# Shaping a nanobody against a YdhG-like protein

A tryptophan on a loop is the landmark of this site on the target, a YdhG-like domain-containing protein from a Clostridiales bacterium. All three binding loops (CDRs) of the starting nanobody touch it.

Target sequence: MEEKKKLETIDEYIAEYPAELQVKMQELREFIKKCAPEATERISWGMPTFYIQGNLVHFAMNKGYIGLYPGESGVSVFIDDLADYTTTKGSIHLPLNKSMPYDLIKRIVEYRVDENKKIAQERLEKKKNKKK

Starting nanobody: QVQLQESGGGLVQAGGSLRLSCATSTHLSDLIIMAWFRQAPGKEREFVAVLLIGPGYTDYANSVKNRFTISRDNAKNTVYLQMNSLKPEDTAVYYCAAISYLVGEDDLEDYANWGQGTQVTVSS

Modelled complex:
């Protein structure tokens, strides 16, 4: 039995799945790119990942759903809008048998972009304050 | 605030086996990642194994691949590290760590919760 190969790109990750799941993941991937055009793509934690001044959002195929991992605030700030979805502190479960809530995903991703920029600015200010 | 408690460390002869446990104070489904790290005297803490709770993805440091296996028991809210074919080089304090949400730079600071560690000593 061949060992699972190390995946280095989102293209490689998506290619491991059946065609209908590839279409769904590629649609989500392209949508996130539109929401965060400055973000780069990578694999982190074995998952498709978008990055802008830190990890922005991850997604991964699960049995029966795509997991979206937008950070704590990406869940908590939008918790009322996520009432129809299974969530944890750091994840949103997007069932494959429901329409994707792209308007909500857009709001979450844009919020996280702004948050990452704010955090990066705060880290820069802390470094300046620690210098003599 | 997730509390993590390692157990199962000890003294073992080279070639032997140990199973480490990491009990969590929360349901594992509330976490995204559980990982094991280790730190030998005078060295930096190094990655050993990771388990992505939802999808079940696992990965291992090259030095332990095919000898160590990370696994879980959801009913006990516990993650395990099965360590086989132990070598003196595996001597270290082993820490479990957890991530409940993924934000940051993919470094040690991204792990919000750490256990106290359990000593593993492999004698030749």
């Amino acid at each position: 039995m061949e060992e699972k190969k190390k995946l280095e790109t989102i293209d490689e990750y998506i290619a491991e799945y059946p065609a209908e799941l590839q279409v769904k993941m590629q649609e989500l991937r392209e949508f996130i790119k539109k929401c965060a055009p400055e973000a780069t793509e990578r694999i982190s934690w074995g998952m498709p990942t978008f990055y802008i001044q830190g990890n922005l959002v991850h997604f991964a195929m699960n049995k029966g759903y795509i997991g979206l991992y937008p950070g704590e605030s990406g869940v908590s700030v939008f918790i009322d809008d996520l009432a129809d979805y299974t969530t944890t502190k750091g994840s949103i479960h997007l069932p494959l048998n429901k329409s994707m809530p792209y308007d909500l995903i857009k709001r979450i991703v844009e919020y996280r972009v702004d948050e990452n920029k704010k955090i990066a600015q705060e880290r820069l200010e802390k470094k300046k304050n620690k210098k003599k | 605030q997730v509390q993590l408690q390692e157990s199962g460390g000890g003294l073992v002869q080279a070639g032997g086996s140990l199973r480490l446990s990491c009990a969590t104070s929360t349901h594992l489904s509330d976490l995204i990642i559980m990982a094991w790290f280790r730190q030998a005297p005078g060295k930096e803490r190094e990655f050993v194994a990771v388990l992505l709770i939802g999808p079940g993805y696992t990965d291992y440091a090259n030095s332990v691949k095919n000898r160590f296996t990370i696994s879980r028991d959801n009913a006990k809210n516990t993650v395990y590290l099965q360590m086989n074919s132990l070598k003196p080089e595996d001597t270290a304090v082993y820490y479990c760590a957890a991530i409940s949400y993924l934000v940051g730079e993919d470094d040690l600071e991204d792990y919000a919760n750490w256990g106290q560690g359990t000593q593993v000593t492999v004698s030749s």

Every structure and binding outcome here is computed rather than measured. Each mutant is made from, and compared with, the best design so far, called the reference. Numbering is sequential along each chain. Target residues are marked as such, like target Trp45, and all others are the nanobody's.

## Serine in place of Pro55, glutamine in place of Gly104, tyrosine in place of Asp106

Problem: Pro55 in CDR2 touches target Asn62. In CDR3, Gly104 shares a backbone hydrogen bond with target Asn55, and Asp106 hydrogen-bonds to target Ser44, Trp45 and Asn55. Does this mutant bind better?

Solution: No, it is predicted to bind far worse, with no reliable pose. Tyrosine may be too bulky for aspartate's polar niche, though the mutations cannot be separated.

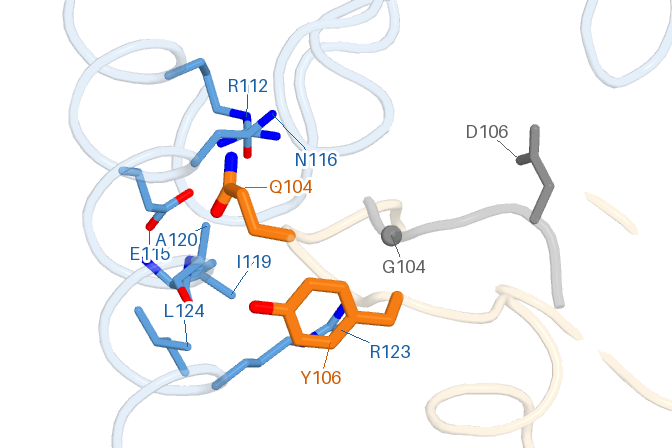
The Tyr106 and Gln104 mutations overlaid on the reference pose near target Arg112, Asn116 and Arg123, with old side chains gray, new ones orange and target residues blue. In every panel, a dashed line is a polar contact in that particular model; the discussion ignores those that don't recur across predictions.

## Glycine in place of Pro55, aspartate in place of Ser100, threonine in place of Gly104

Problem: Pro55 meets target Asn62, while Ser100 and Gly104 pair with the target backbone at Gly90 and Asn55. For binding, is this an upgrade or a downgrade?

Solution: A large predicted downgrade. The nanobody finds no convincing placement, perhaps because branched threonine strains the backbone pairing or glycine loosens CDR2.

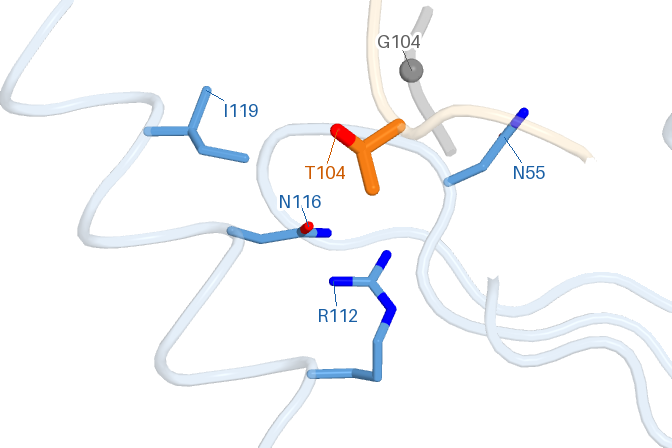
Threonine in place of Gly104, with target Asn55, Arg112 and Asn116.

## Leucine in place of Ile32, isoleucine in place of Gly54, asparagine in place of Asp106

Problem: Ile32 in CDR1 rests against target Tyr69 and Gly90, Gly54 grazes target Asn62, and Asp106 bonds to target Ser44, Trp45 and Asn55. Is binding lost?

Solution: Yes, predicted binding declines sharply, and the pose is uncertain. Asparagine keeps aspartate's size but loses its charge, which may weaken those hydrogen bonds.

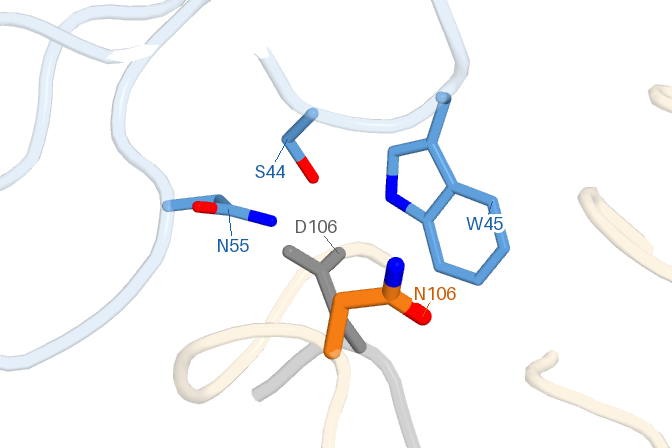
Asparagine in place of Asp106, with target Ser44, Trp45 and Asn55.

## Valine in place of Ile99, phenylalanine in place of Tyr101, threonine in place of Val103

Problem: Within CDR3, Ile99 touches target Trp45, Tyr101 lies against target Glu72 and Lys89, and Val103 brushes target Asn55. Are these mutations harmful or helpful to the complex?

Solution: Helpful, by prediction, and this mutant becomes the reference. Phe101 keeps both of tyrosine's partners, suggesting the hydroxyl is dispensable. Val99 and Thr103 make no lasting contact, so the contacts leave the gain unexplained.

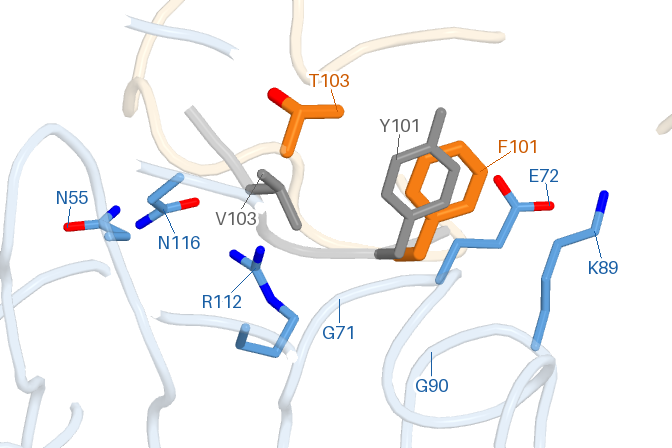
The Phe101 and Thr103 mutations, with target Asn55, Glu72 and Lys89.

## Serine in place of Leu102, asparagine in place of Asp106, tyrosine in place of Asp110

Problem: All three CDR3 residues touch target Trp45 in the reference. Leu102 also meets target His58, and Asp106 retains its hydrogen bonds. Does this mutant bind better?

Solution: No, modelled binding is far worse, without a dependable pose. Small, polar serine probably cannot replace leucine's packing against aromatic rings, and the charge at 106 is gone again.

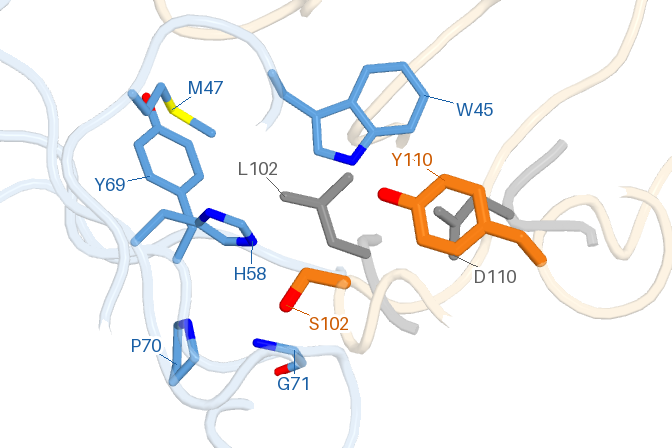
The Ser102 and Tyr110 mutations, with target Trp45, His58 and Tyr69.

## Tyrosine in place of Leu102, lysine in place of Gly104, methionine in place of Asp110

Problem: Leu102 sits against target Trp45 and His58, Gly104 bonds to target Asn55, and Asp110 touches target Trp45. Is this an upgrade or a downgrade?

Solution: A steep computed downgrade. No trustworthy complex emerges, possibly because tyrosine and lysine crowd CDR3 away from the surface.

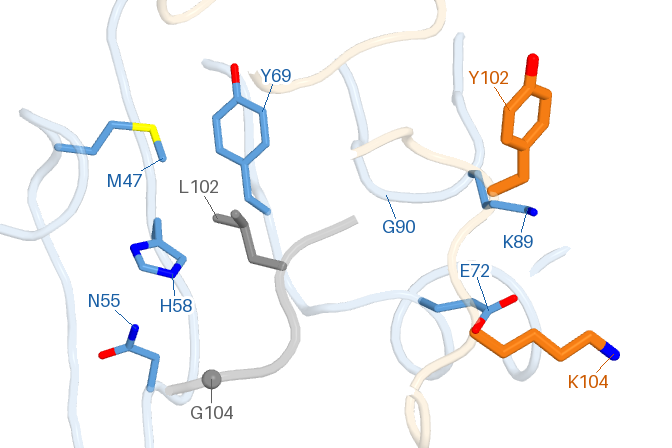
The Tyr102 and Lys104 mutations overlaid on the reference pose, with target Asn55, His58 and Tyr69.

## Arginine in place of Leu102, lysine in place of Gly104, tryptophan in place of Tyr111

Problem: Leu102 and Tyr111 both contact target Trp45, Leu102 also meets target His58, and Gly104 pairs with target Asn55. Is binding lost?

Solution: Yes, predicted binding falls heavily, leaving the placement unresolved. Arginine may be costly to bury, and lysine may sit poorly near target Arg112.

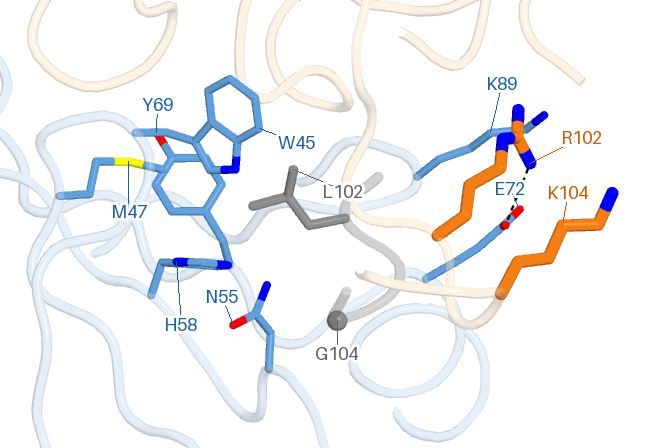
The Arg102 and Lys104 mutations, with target Trp45, Asn55 and His58.

## Leucine in place of Gly56, tryptophan in place of Ser100

Problem: Gly56 in CDR2 has no regular target partner. Ser100 touches target Lys89 and shares a backbone bond with target Gly90. Are these mutations harmful or helpful?

Solution: Helpful in the model, and both carry forward. Leu56 makes no stable contact, while Trp100 lies against target Lys89 without the backbone bond, and Asp106 stops packing against target Trp45. An indole ring suits lysine's long, charged side chain, but neither mutation can be credited alone.

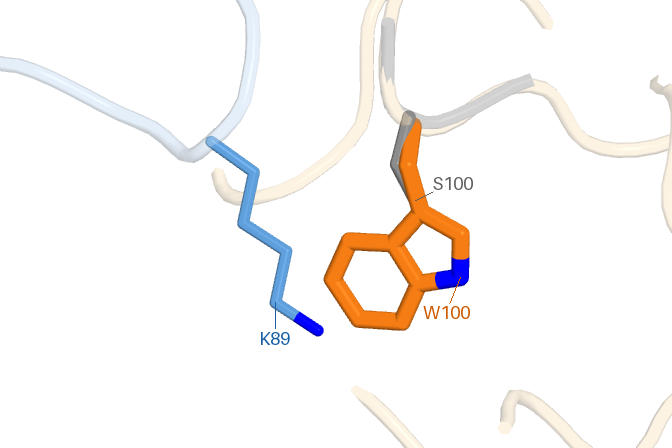
Tryptophan in place of Ser100, with target Lys89.

## Isoleucine in place of Asp30, glutamine in place of Gly54, lysine in place of Phe101

Problem: Asp30 in CDR1 skims target Thr88, Gly54 skims target Asn62 and Tyr65, and Phe101 rests on target Glu72 and Lys89. Does this mutant bind better?

Solution: No, it is predicted to be far worse, with no credible pose. Trading a ring for a positive charge beside target Lys89 may contribute.

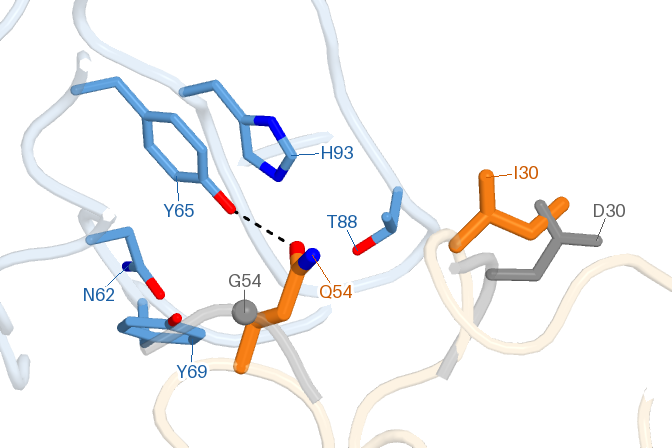
The Gln54 and Ile30 mutations, with target Asn62, Tyr65 and Thr88.

## Phenylalanine in place of Gly54, glutamate in place of Asp106, valine in place of Leu108

Problem: Gly54 grazes target Asn62 and Tyr65, Asp106 bonds to target Ser44 and Asn55, and Leu108 in CDR3 touches target Trp45. Is this an upgrade or a downgrade?

Solution: A major predicted downgrade, with an uncertain pose. Glutamate keeps the charge but may overreach aspartate's partners, and phenylalanine may not fit where glycine does.

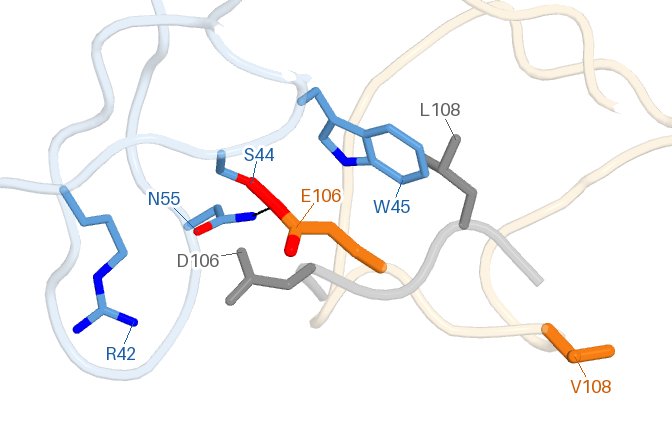
The Glu106 and Val108 mutations, with target Ser44, Trp45 and Asn55.

## Isoleucine in place of Gly54, leucine in place of Gly104

Problem: Gly54 lightly touches target Asn62 and Tyr65, and Gly104 pairs with target Asn55. Is binding lost?

Solution: Yes, computed binding drops greatly, and no clear pose remains. Either bulky side chain could crowd the interface or distort its loop.

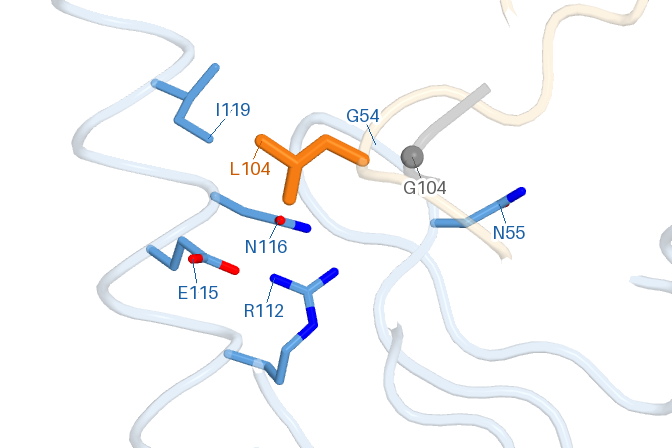
Leucine in place of Gly104, with target Gly54, Asn55 and Asn116.

## Leucine in place of Tyr57, methionine in place of Leu102, serine in place of Gly104

Problem: Tyr57 in CDR2 covers target Trp45 and Gly46, Leu102 touches target His58, and Gly104 bonds to target Asn55. Are these mutations harmful or helpful?

Solution: Very harmful, by prediction, with no reliable placement. Losing tyrosine's ring or leucine's branched shape may spoil the packing.

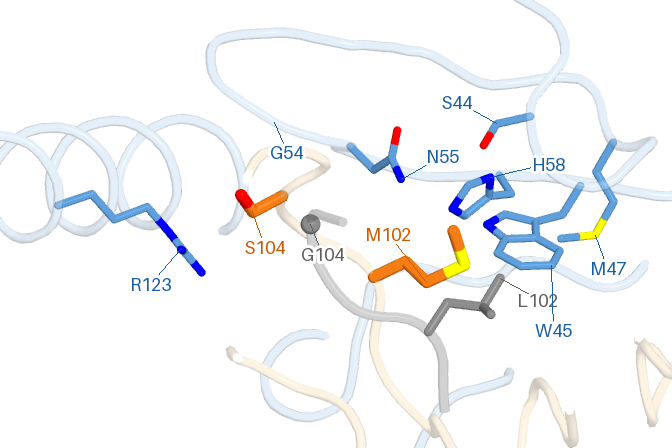
The Met102 and Ser104 mutations, with target Trp45, Asn55 and His58.

## Tryptophan in place of Leu52, threonine in place of Tyr57, phenylalanine in place of Leu108

Problem: Leu52 in CDR2 meets target Met47, Tyr57 covers target Trp45 and Gly46, and Leu108 also touches that tryptophan. Does this mutant bind better?

Solution: No, expected binding is far worse, and the pose is unresolved. Adding two rings while removing another probably upsets the fit around target Trp45.

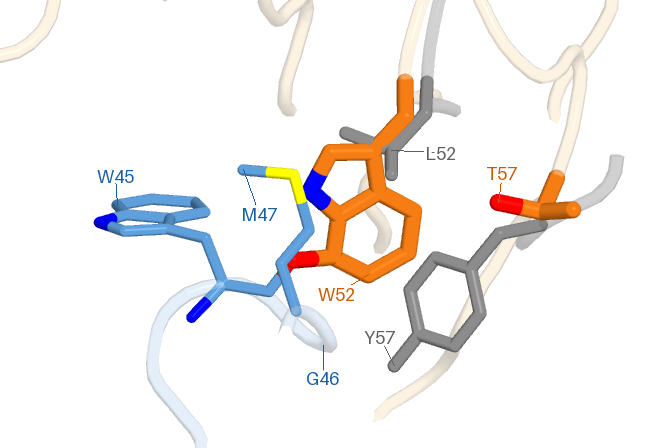
The Trp52 and Thr57 mutations, with target Trp45, Gly46 and Met47.

## Leucine in place of Ile32, glycine in place of Tyr57, threonine in place of Leu108

Problem: Ile32 contacts target Tyr69 and Gly90, while Tyr57 and Leu108 lean on target Trp45. Is this an upgrade or a downgrade?

Solution: A large modelled downgrade, with a shifted pose. Leu32 meets target Met47 and Tyr69, while Gly57 and Thr108 have no steady partners. Glu105 gains a backbone hydrogen bond to target Tyr51, but Asp106 loses its bonds to target Ser44 and Asn55. Packing around the tryptophan may therefore help position Asp106.

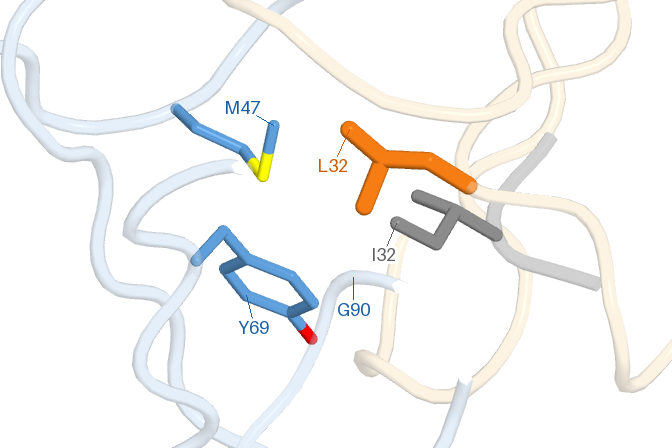
Leucine in place of Ile32, with target Met47, Tyr69 and Gly90.

## Serine in place of Gly104, alanine in place of Asp110, phenylalanine in place of Tyr111

Problem: Gly104 pairs with target Asn55, while Asp110 and Tyr111 lack persistent target contacts in this reference. Is binding lost?

Solution: No, predicted binding is gained, making this the reference. Ser104 keeps the backbone bond and adds contact with target Gly54, while Ala110 and Phe111 remain unengaged. Serine seems small enough to fit, so its earlier poor showing probably reflects the mutations at 57 and 102. Its share of this gain is not isolated.

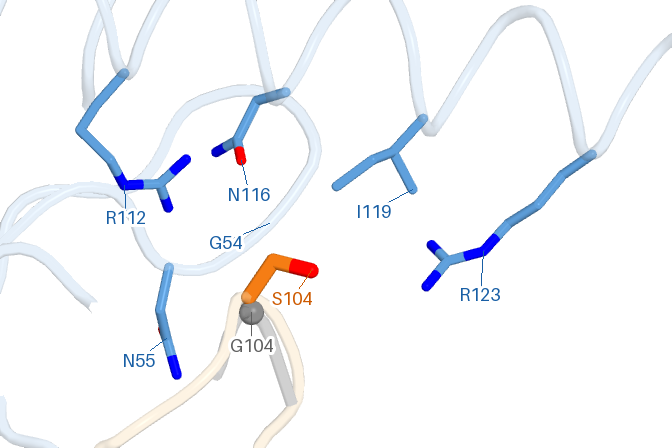
Serine in place of Gly104, with target Gly54, Asn55 and Asn116.

## What this target wants

The last mutant is the overall best, with a confidently modelled interface and far better predicted binding than the start. It carries the new residues Leu56, Val99, Trp100, Phe101, Thr103, Ser104, Ala110 and Phe111.

Final nanobody: QVQLQESGGGLVQAGGSLRLSCATSTHLSDLIIMAWFRQAPGKEREFVAVLLIGPLYTDYANSVKNRFTISRDNAKNTVYLQMNSLKPEDTAVYYCAAVWFLTSEDDLEAFANWGQGTQVTVSS

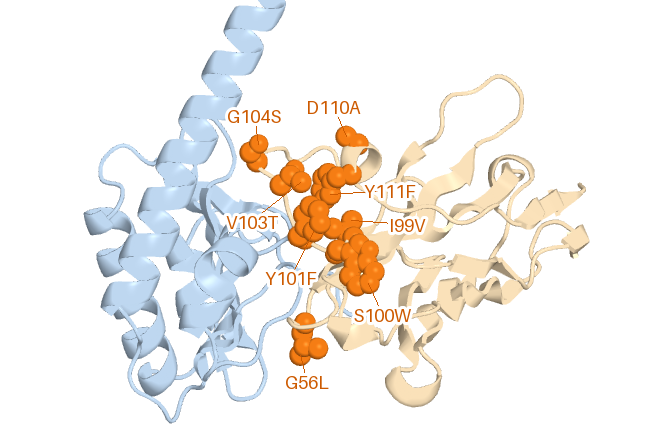
The final complex, with the target pale blue, the nanobody pale orange and side chains that differ from the start as orange spheres.

The predictions favor a hydrophobic cradle for target Trp45, built from aliphatic Ile33, Val50, Leu52, Leu102 and Leu108 and aromatic Tyr57, with Ile32 against target Tyr69. In CDR3 they favor rings at 100 and 101 beside target Lys89, a small residue at 104 pairing with target Asn55, and aspartate at 106 for target Ser44 and Asn55. Glu105, never mutated, supplies a salt bridge to target Arg123.

Because the mutations come in groups, individual blame is tentative. Still, the predictions argue against replacing Tyr57, Leu102, Asp106 or Leu108, enlarging the nanobody's Gly54, or putting anything larger than serine at 104.